Student: This site on bacterial ferritin mixes greasy side chains with charged and polar ones, many of them acidic. How can a nanobody cover the greasy parts without stranding the charges?

The target sequence is: MAKLSTKMVEELNSQMGRELSAANQYLAMAIHLDERSLKELANFFYTQAEEERGHAMKFLHYVLQANEKPVIPAIPEPISNFESLEQIAEMGLAQEQEVTHCIHELVDLALSEKDHTTNHFLQWFVEEQLEEEATFTELLDVVRQSENLLLVEQYVFRQKPGADSGGE

The starting nanobody is: QVQLVESGGGLVQPGGSLRLSCVDSRSIIAISTHNWYRQAPGKERELVAALGIGGDTKYADSVKGRFTISRDNAKNTVYLQMRDLKPEDTAVYYCNLENYLTGRESPWGQGTQVTVSS

Tutor: We can follow that edit by edit, comparing each step with the best design so far, the reference. Every structure and binding outcome here is computed, not measured. Numbering runs sequentially along each chain, with no antibody scheme.

Student: Does T33V, in the binder's CDR1, weaken or strengthen its grip?

Tutor: It weakens the predicted grip. Neither threonine nor valine touches the target steadily, but binder Y100 stops packing against target Q95. Replacing the hydroxyl with a methyl may disturb the loops indirectly. The starting design remains the reference.

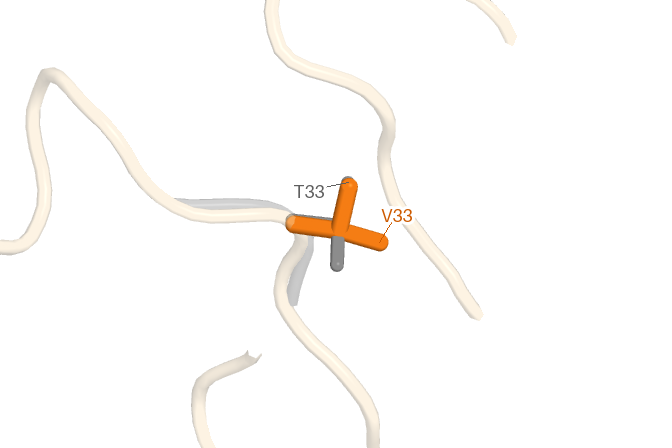
Binder edit T33V, with the old side chain gray and the new one orange; target residues, blue in these close-ups, are too distant to appear here. The close-ups each come from a single predicted structure, whose polar contacts are dashed; the discussion ignores those that don't recur across predictions.

Student: Suppose I claim that A30G+G55S+L101V binds about as well as the reference. True or false?

Tutor: False; it is predicted to bind far worse. In CDR1, A30 rests on target E90 and M91, whereas glycine only grazes M91. In CDR3, the shorter V101 meets target Q95 and E98 but gives up leucine's contacts with R18 and V99. CDR2 position 55 skims target E83 either way, and framework N73 loses its packing on target E90. Lost packing is a plausible cause, but no single edit can be blamed.

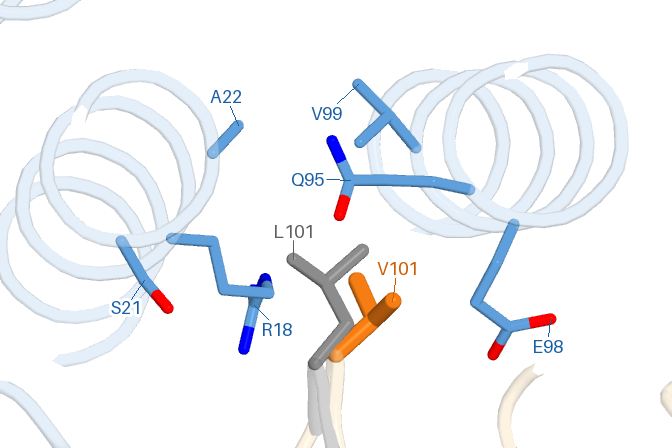
Binder edit L101V with target R18, S21, A22, Q95, E98 and V99.

Student: Does I31L+G54S+T102I disrupt association?

Tutor: Yes, severely in the prediction, which finds no reliable binding arrangement. In the reference, CDR1's I31 nestles among target M91, A94, Q95 and E98, CDR2's G54 brushes N81 and E83, and CDR3's T102 lies against E98. With no trustworthy new contacts, the cause stays open.

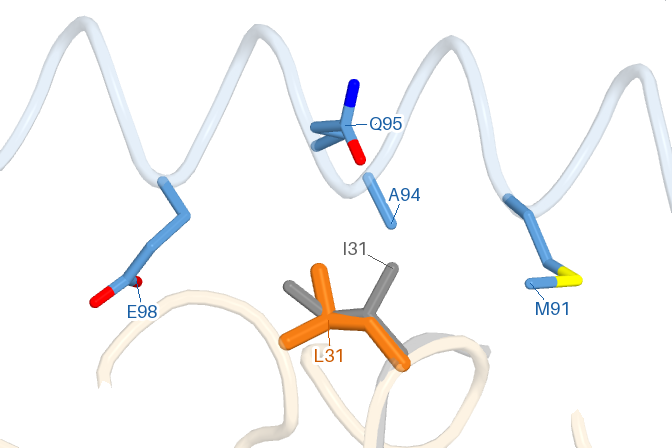
Binder edit I31L with target M91, A94, Q95 and E98.

Student: In what direction, if any, does H34S move binding?

Tutor: Upward, by prediction, so H34S enters the reference. Neither side chain at this CDR1 position holds a steady target contact, but binder L101 now also packs against target Q95. Perhaps the smaller serine lets neighboring loops settle differently.

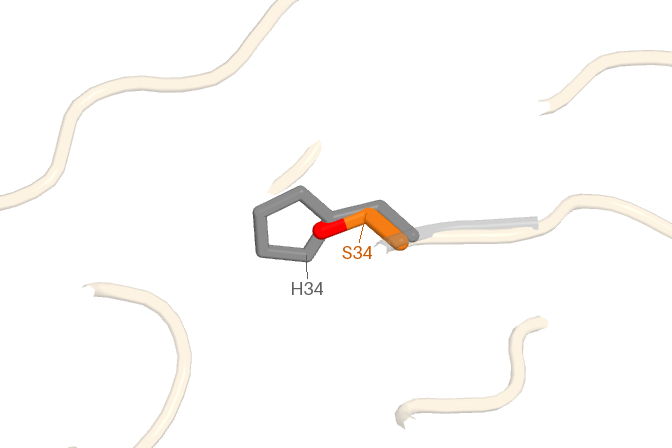
Binder edit H34S, with no target residue near enough to draw.

Student: What happens to binding with I31P+I53V+L101F?

Tutor: It is expected to fall sharply, and no dependable complex emerges. All three are packing positions: CDR1's I31 on the helix carrying target M91, CDR2's I53 on target I79 and M91, and CDR3's L101 around target R18 and V99. Proline restricts the backbone, valine shortens the reach and phenylalanine adds bulk, but their effects cannot be separated here.

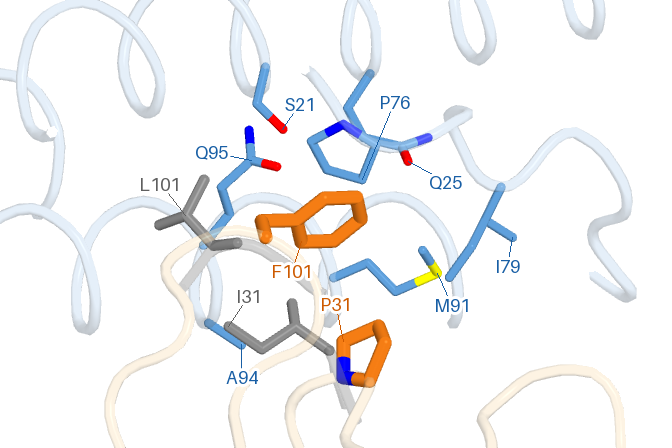
Binder edits L101F and I31P with target S21, Q25, P76, I79, M91, A94 and Q95.

Student: Is the grip weaker or stronger with G52S+G54P+E98K in the binder?

Tutor: Stronger, as modelled, and all three edits join H34S in the reference. In CDR2, G54 only brushes target N81 and E83, while P54 packs against I79 and N81. Its ring offers nonpolar surface and may stiffen the loop. Binder positions 52 in CDR2 and 98 in CDR3 make no steady target contact before or after, though trading glutamate for lysine could suit this acidic site. The credit belongs to the set.

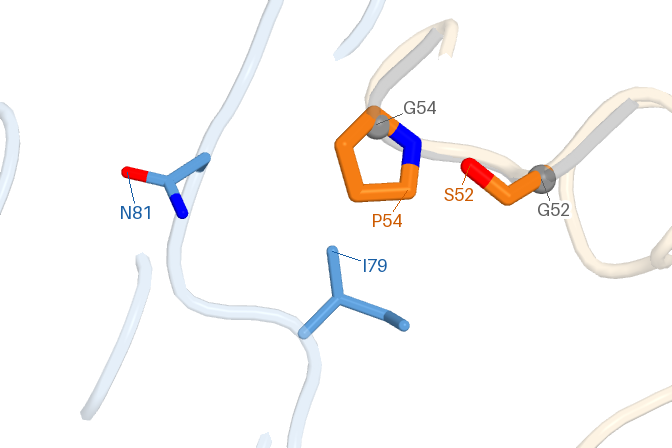
Binder edits G54P and G52S with target I79 and N81.

Student: True or false: I53L and the reference bind about equally?

Tutor: False; computed binding is worse. This CDR2 leucine keeps the backbone hydrogen bond to target Q87 and the packing on I79, but loses M91. Binder L101 also lets go of target R18 and V99. The two side chains are isomers, so the position of the branch seems to matter.

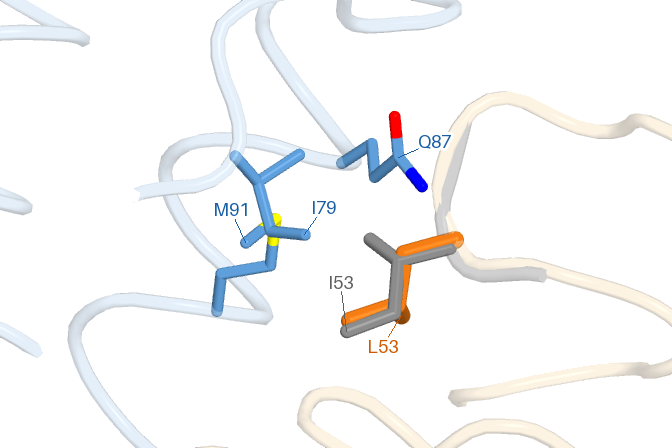
Binder edit I53L with target I79, Q87 and M91.

Student: Is association disrupted by I31H+Y100Q+T102Y?

Tutor: Yes, predicted binding is far worse, with no credible placement on the target. In the reference, CDR3's Y100 spreads over target Q25, I79, M91 and Q95 and hydrogen-bonds to Q95, while T102 touches R18 and E98. Glutamine lacks Y100's broad ring, histidine brings polarity to I31's packing site in CDR1, and tyrosine is much larger than threonine. Any of these could contribute.

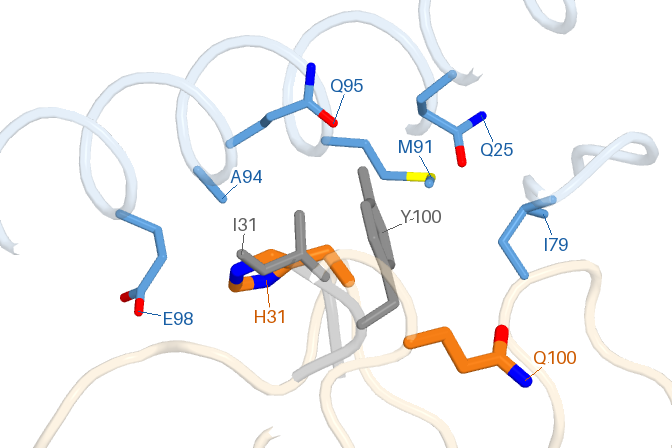
Binder edits Y100Q and I31H with target Q25, I79, M91, A94, Q95 and E98.

Student: Which way does L101F alone move binding?

Tutor: Downward, in the prediction. The CDR3 phenylalanine retains leucine's contacts with target R18, Q95, E98 and V99, and adds S21 and A22. The contacts therefore don't explain the loss. The rigid ring may fit less comfortably despite touching more.

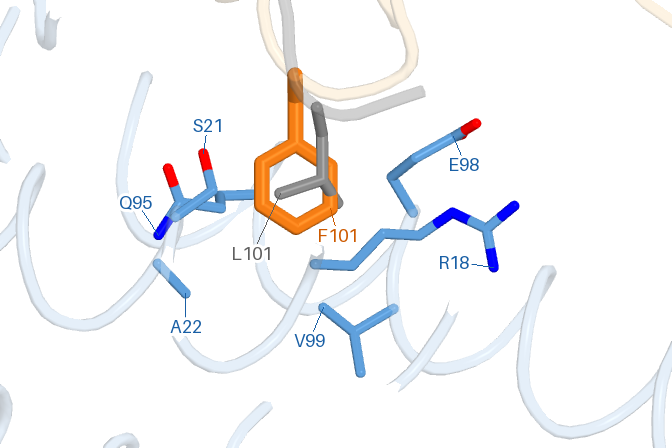
Binder edit L101F with target R18, S21, A22, Q95, E98 and V99.

Student: What becomes of binding with S27K+A30Q+G55Y?

Tutor: It likely drops a long way. In CDR1, K27 loses serine's light touch on target A94 and Q97, and Q30 merely skims E90, M91 and A94, where alanine packs on E90. In CDR2, Y55 turns a faint contact with target E83 into packing and a hydrogen bond, and binder L101 gains both with target S21.

However, framework R71 loses its salt bridge to target E83, binder I53 its backbone bond to target Q87, and binder P54 its packing on target I79. The new contacts apparently fail to repay those losses.

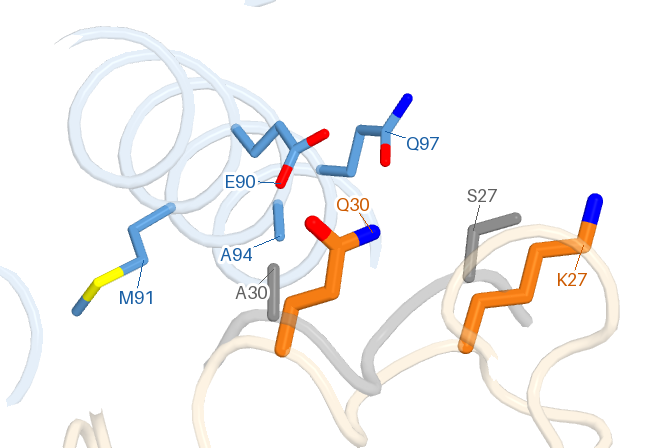
Binder edits A30Q and S27K with target E90, M91, A94 and Q97.

Student: Does A30G by itself loosen or tighten the grip?

Tutor: It loosens the predicted grip greatly. Alanine's methyl rests on target E90, while glycine only grazes M91. Removing that methyl also frees the CDR1 backbone, which may add to the cost. This edit could account for much of the earlier A30G+G55S+L101V result.

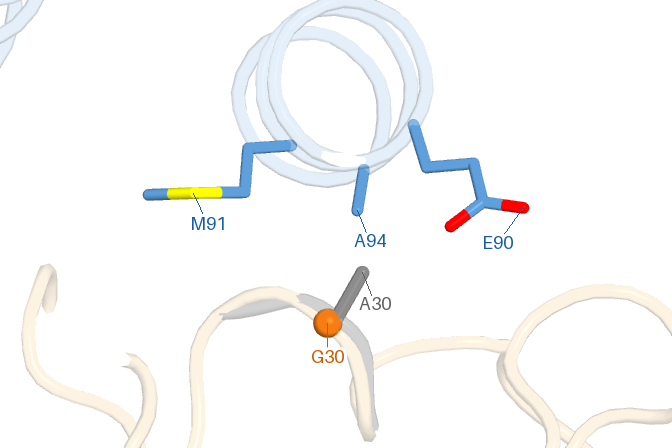
Binder edit A30G with target E90, M91 and A94.

Student: My claim is that N99Y binds about like the reference. Does it hold?

Tutor: No, it is expected to bind far worse. CDR3's N99 hydrogen-bonds to target E98, whereas tyrosine finds no steady partner. Binder Y100 loses its hydrogen bond to target Q95, and binder L101 gains target S21 but leaves R18 and V99. The compact amide probably helps position the whole loop.

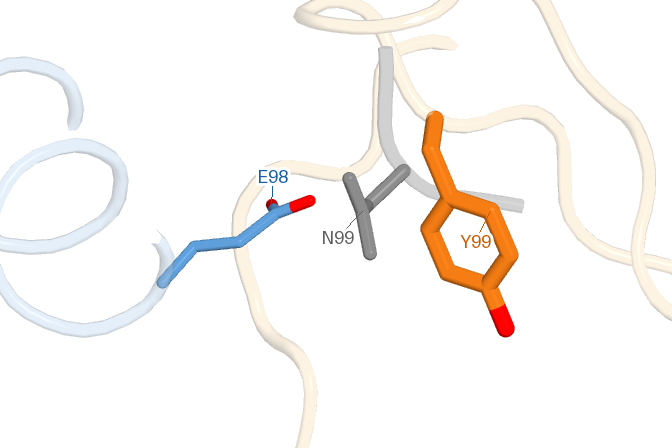
Binder edit N99Y with target E98.

Student: Does I53Y interfere with association?

Tutor: Yes, strongly, according to the prediction. Tyrosine packs on target I79, Q87 and M91, but the backbone bond to Q87 passes from binder position 53 to P54. That proline leaves target I79 and picks up F82 and E83. The salt bridge from binder R71 to target E83 disappears, as does the hydrogen bond from binder Y100 to target Q95. The large ring seems to displace CDR2.

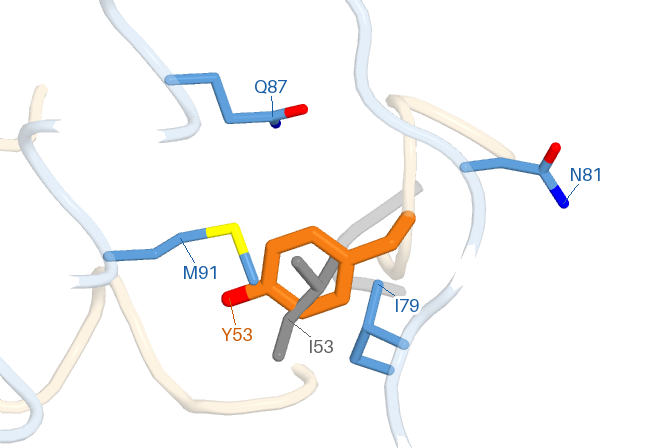
Binder edit I53Y with target I79, N81, Q87 and M91.

Student: Where does P54V+G55V+L101R send binding?

Tutor: Far downward, as computed, leaving no convincing bound structure. In CDR2, the edits remove the proline lying on target I79 and N81 and the flexible glycine near E83. In CDR3, arginine replaces a leucine touching target V99 and R18, where like charges might repel. These are possibilities, since none is isolated.

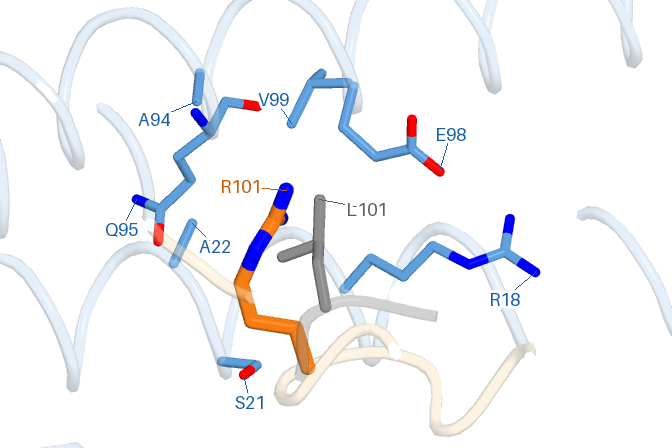
Binder edit L101R, with the variant laid onto the reference's pose, beside target R18, S21, A22, A94, Q95, E98 and V99.

Student: What happens to binding in the I31V variant?

Tutor: It likely falls steeply. This CDR1 valine still packs on target M91, A94 and Q95 but no longer reaches E98, and binder L101 loses target R18 and V99. Isoleucine's extra carbon appears to support the fit beyond its own position.

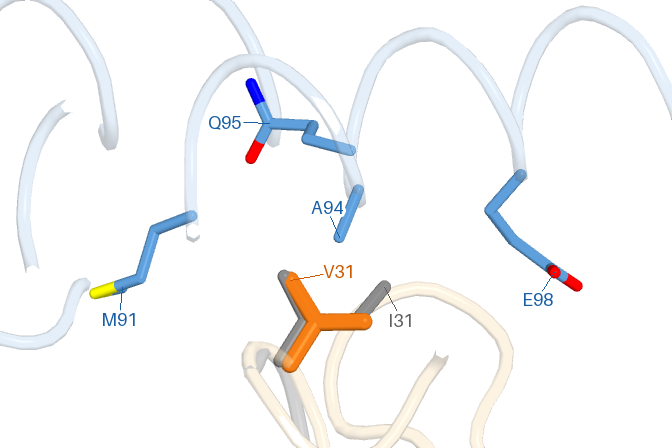
Binder edit I31V with target M91, A94, Q95 and E98.

Student: Which design is best overall?

Tutor: The one carrying H34S+G52S+G54P+E98K. It has a confidently modelled interface and is predicted to bind far better than the start.

Its sequence is: QVQLVESGGGLVQPGGSLRLSCVDSRSIIAISTSNWYRQAPGKERELVAALSIPGDTKYADSVKGRFTISRDNAKNTVYLQMRDLKPEDTAVYYCNLKNYLTGRESPWGQGTQVTVSS

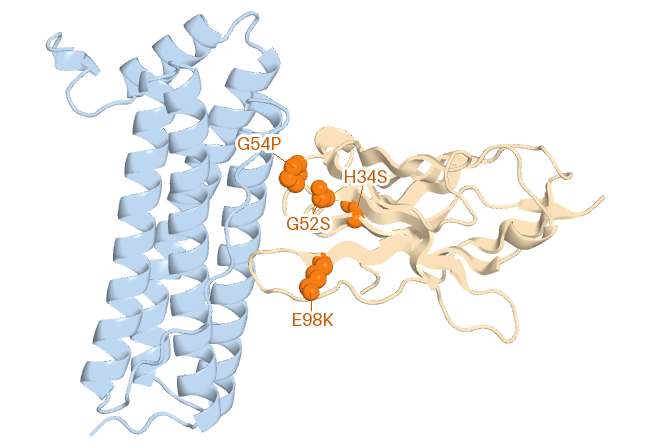
The whole final complex, with the target pale blue, the binder pale orange and the side chains that differ from the start as orange spheres.

Student: So what does this target want from a binder?

Tutor: The predictions favor closely fitted nonpolar side chains over target I79, M91, A94 and V99 and their neighbors. On the binder, that means alanine at 30, isoleucine at 31 and 53, and leucine at 101, alongside the ring of Y100. They also favor S34, and P54 in company with S52 and K98.

Around that packing, the favored design gives the target's acids partners. Binder R26 and N99 meet target E98, binder R71 meets target E83, binder N73 meets target E90, and binder R104 meets target E105, despite lying near target R18. Of these binder residues, only N99 is probed by an edit.

The predictions argue against trimming binder A30 or I31, rebranching I53, replacing T33 with valine, or putting aromatic rings at 53, 99 or 101. Here, preserving the fit and the existing polar bonds appears to matter more than touching more of the target.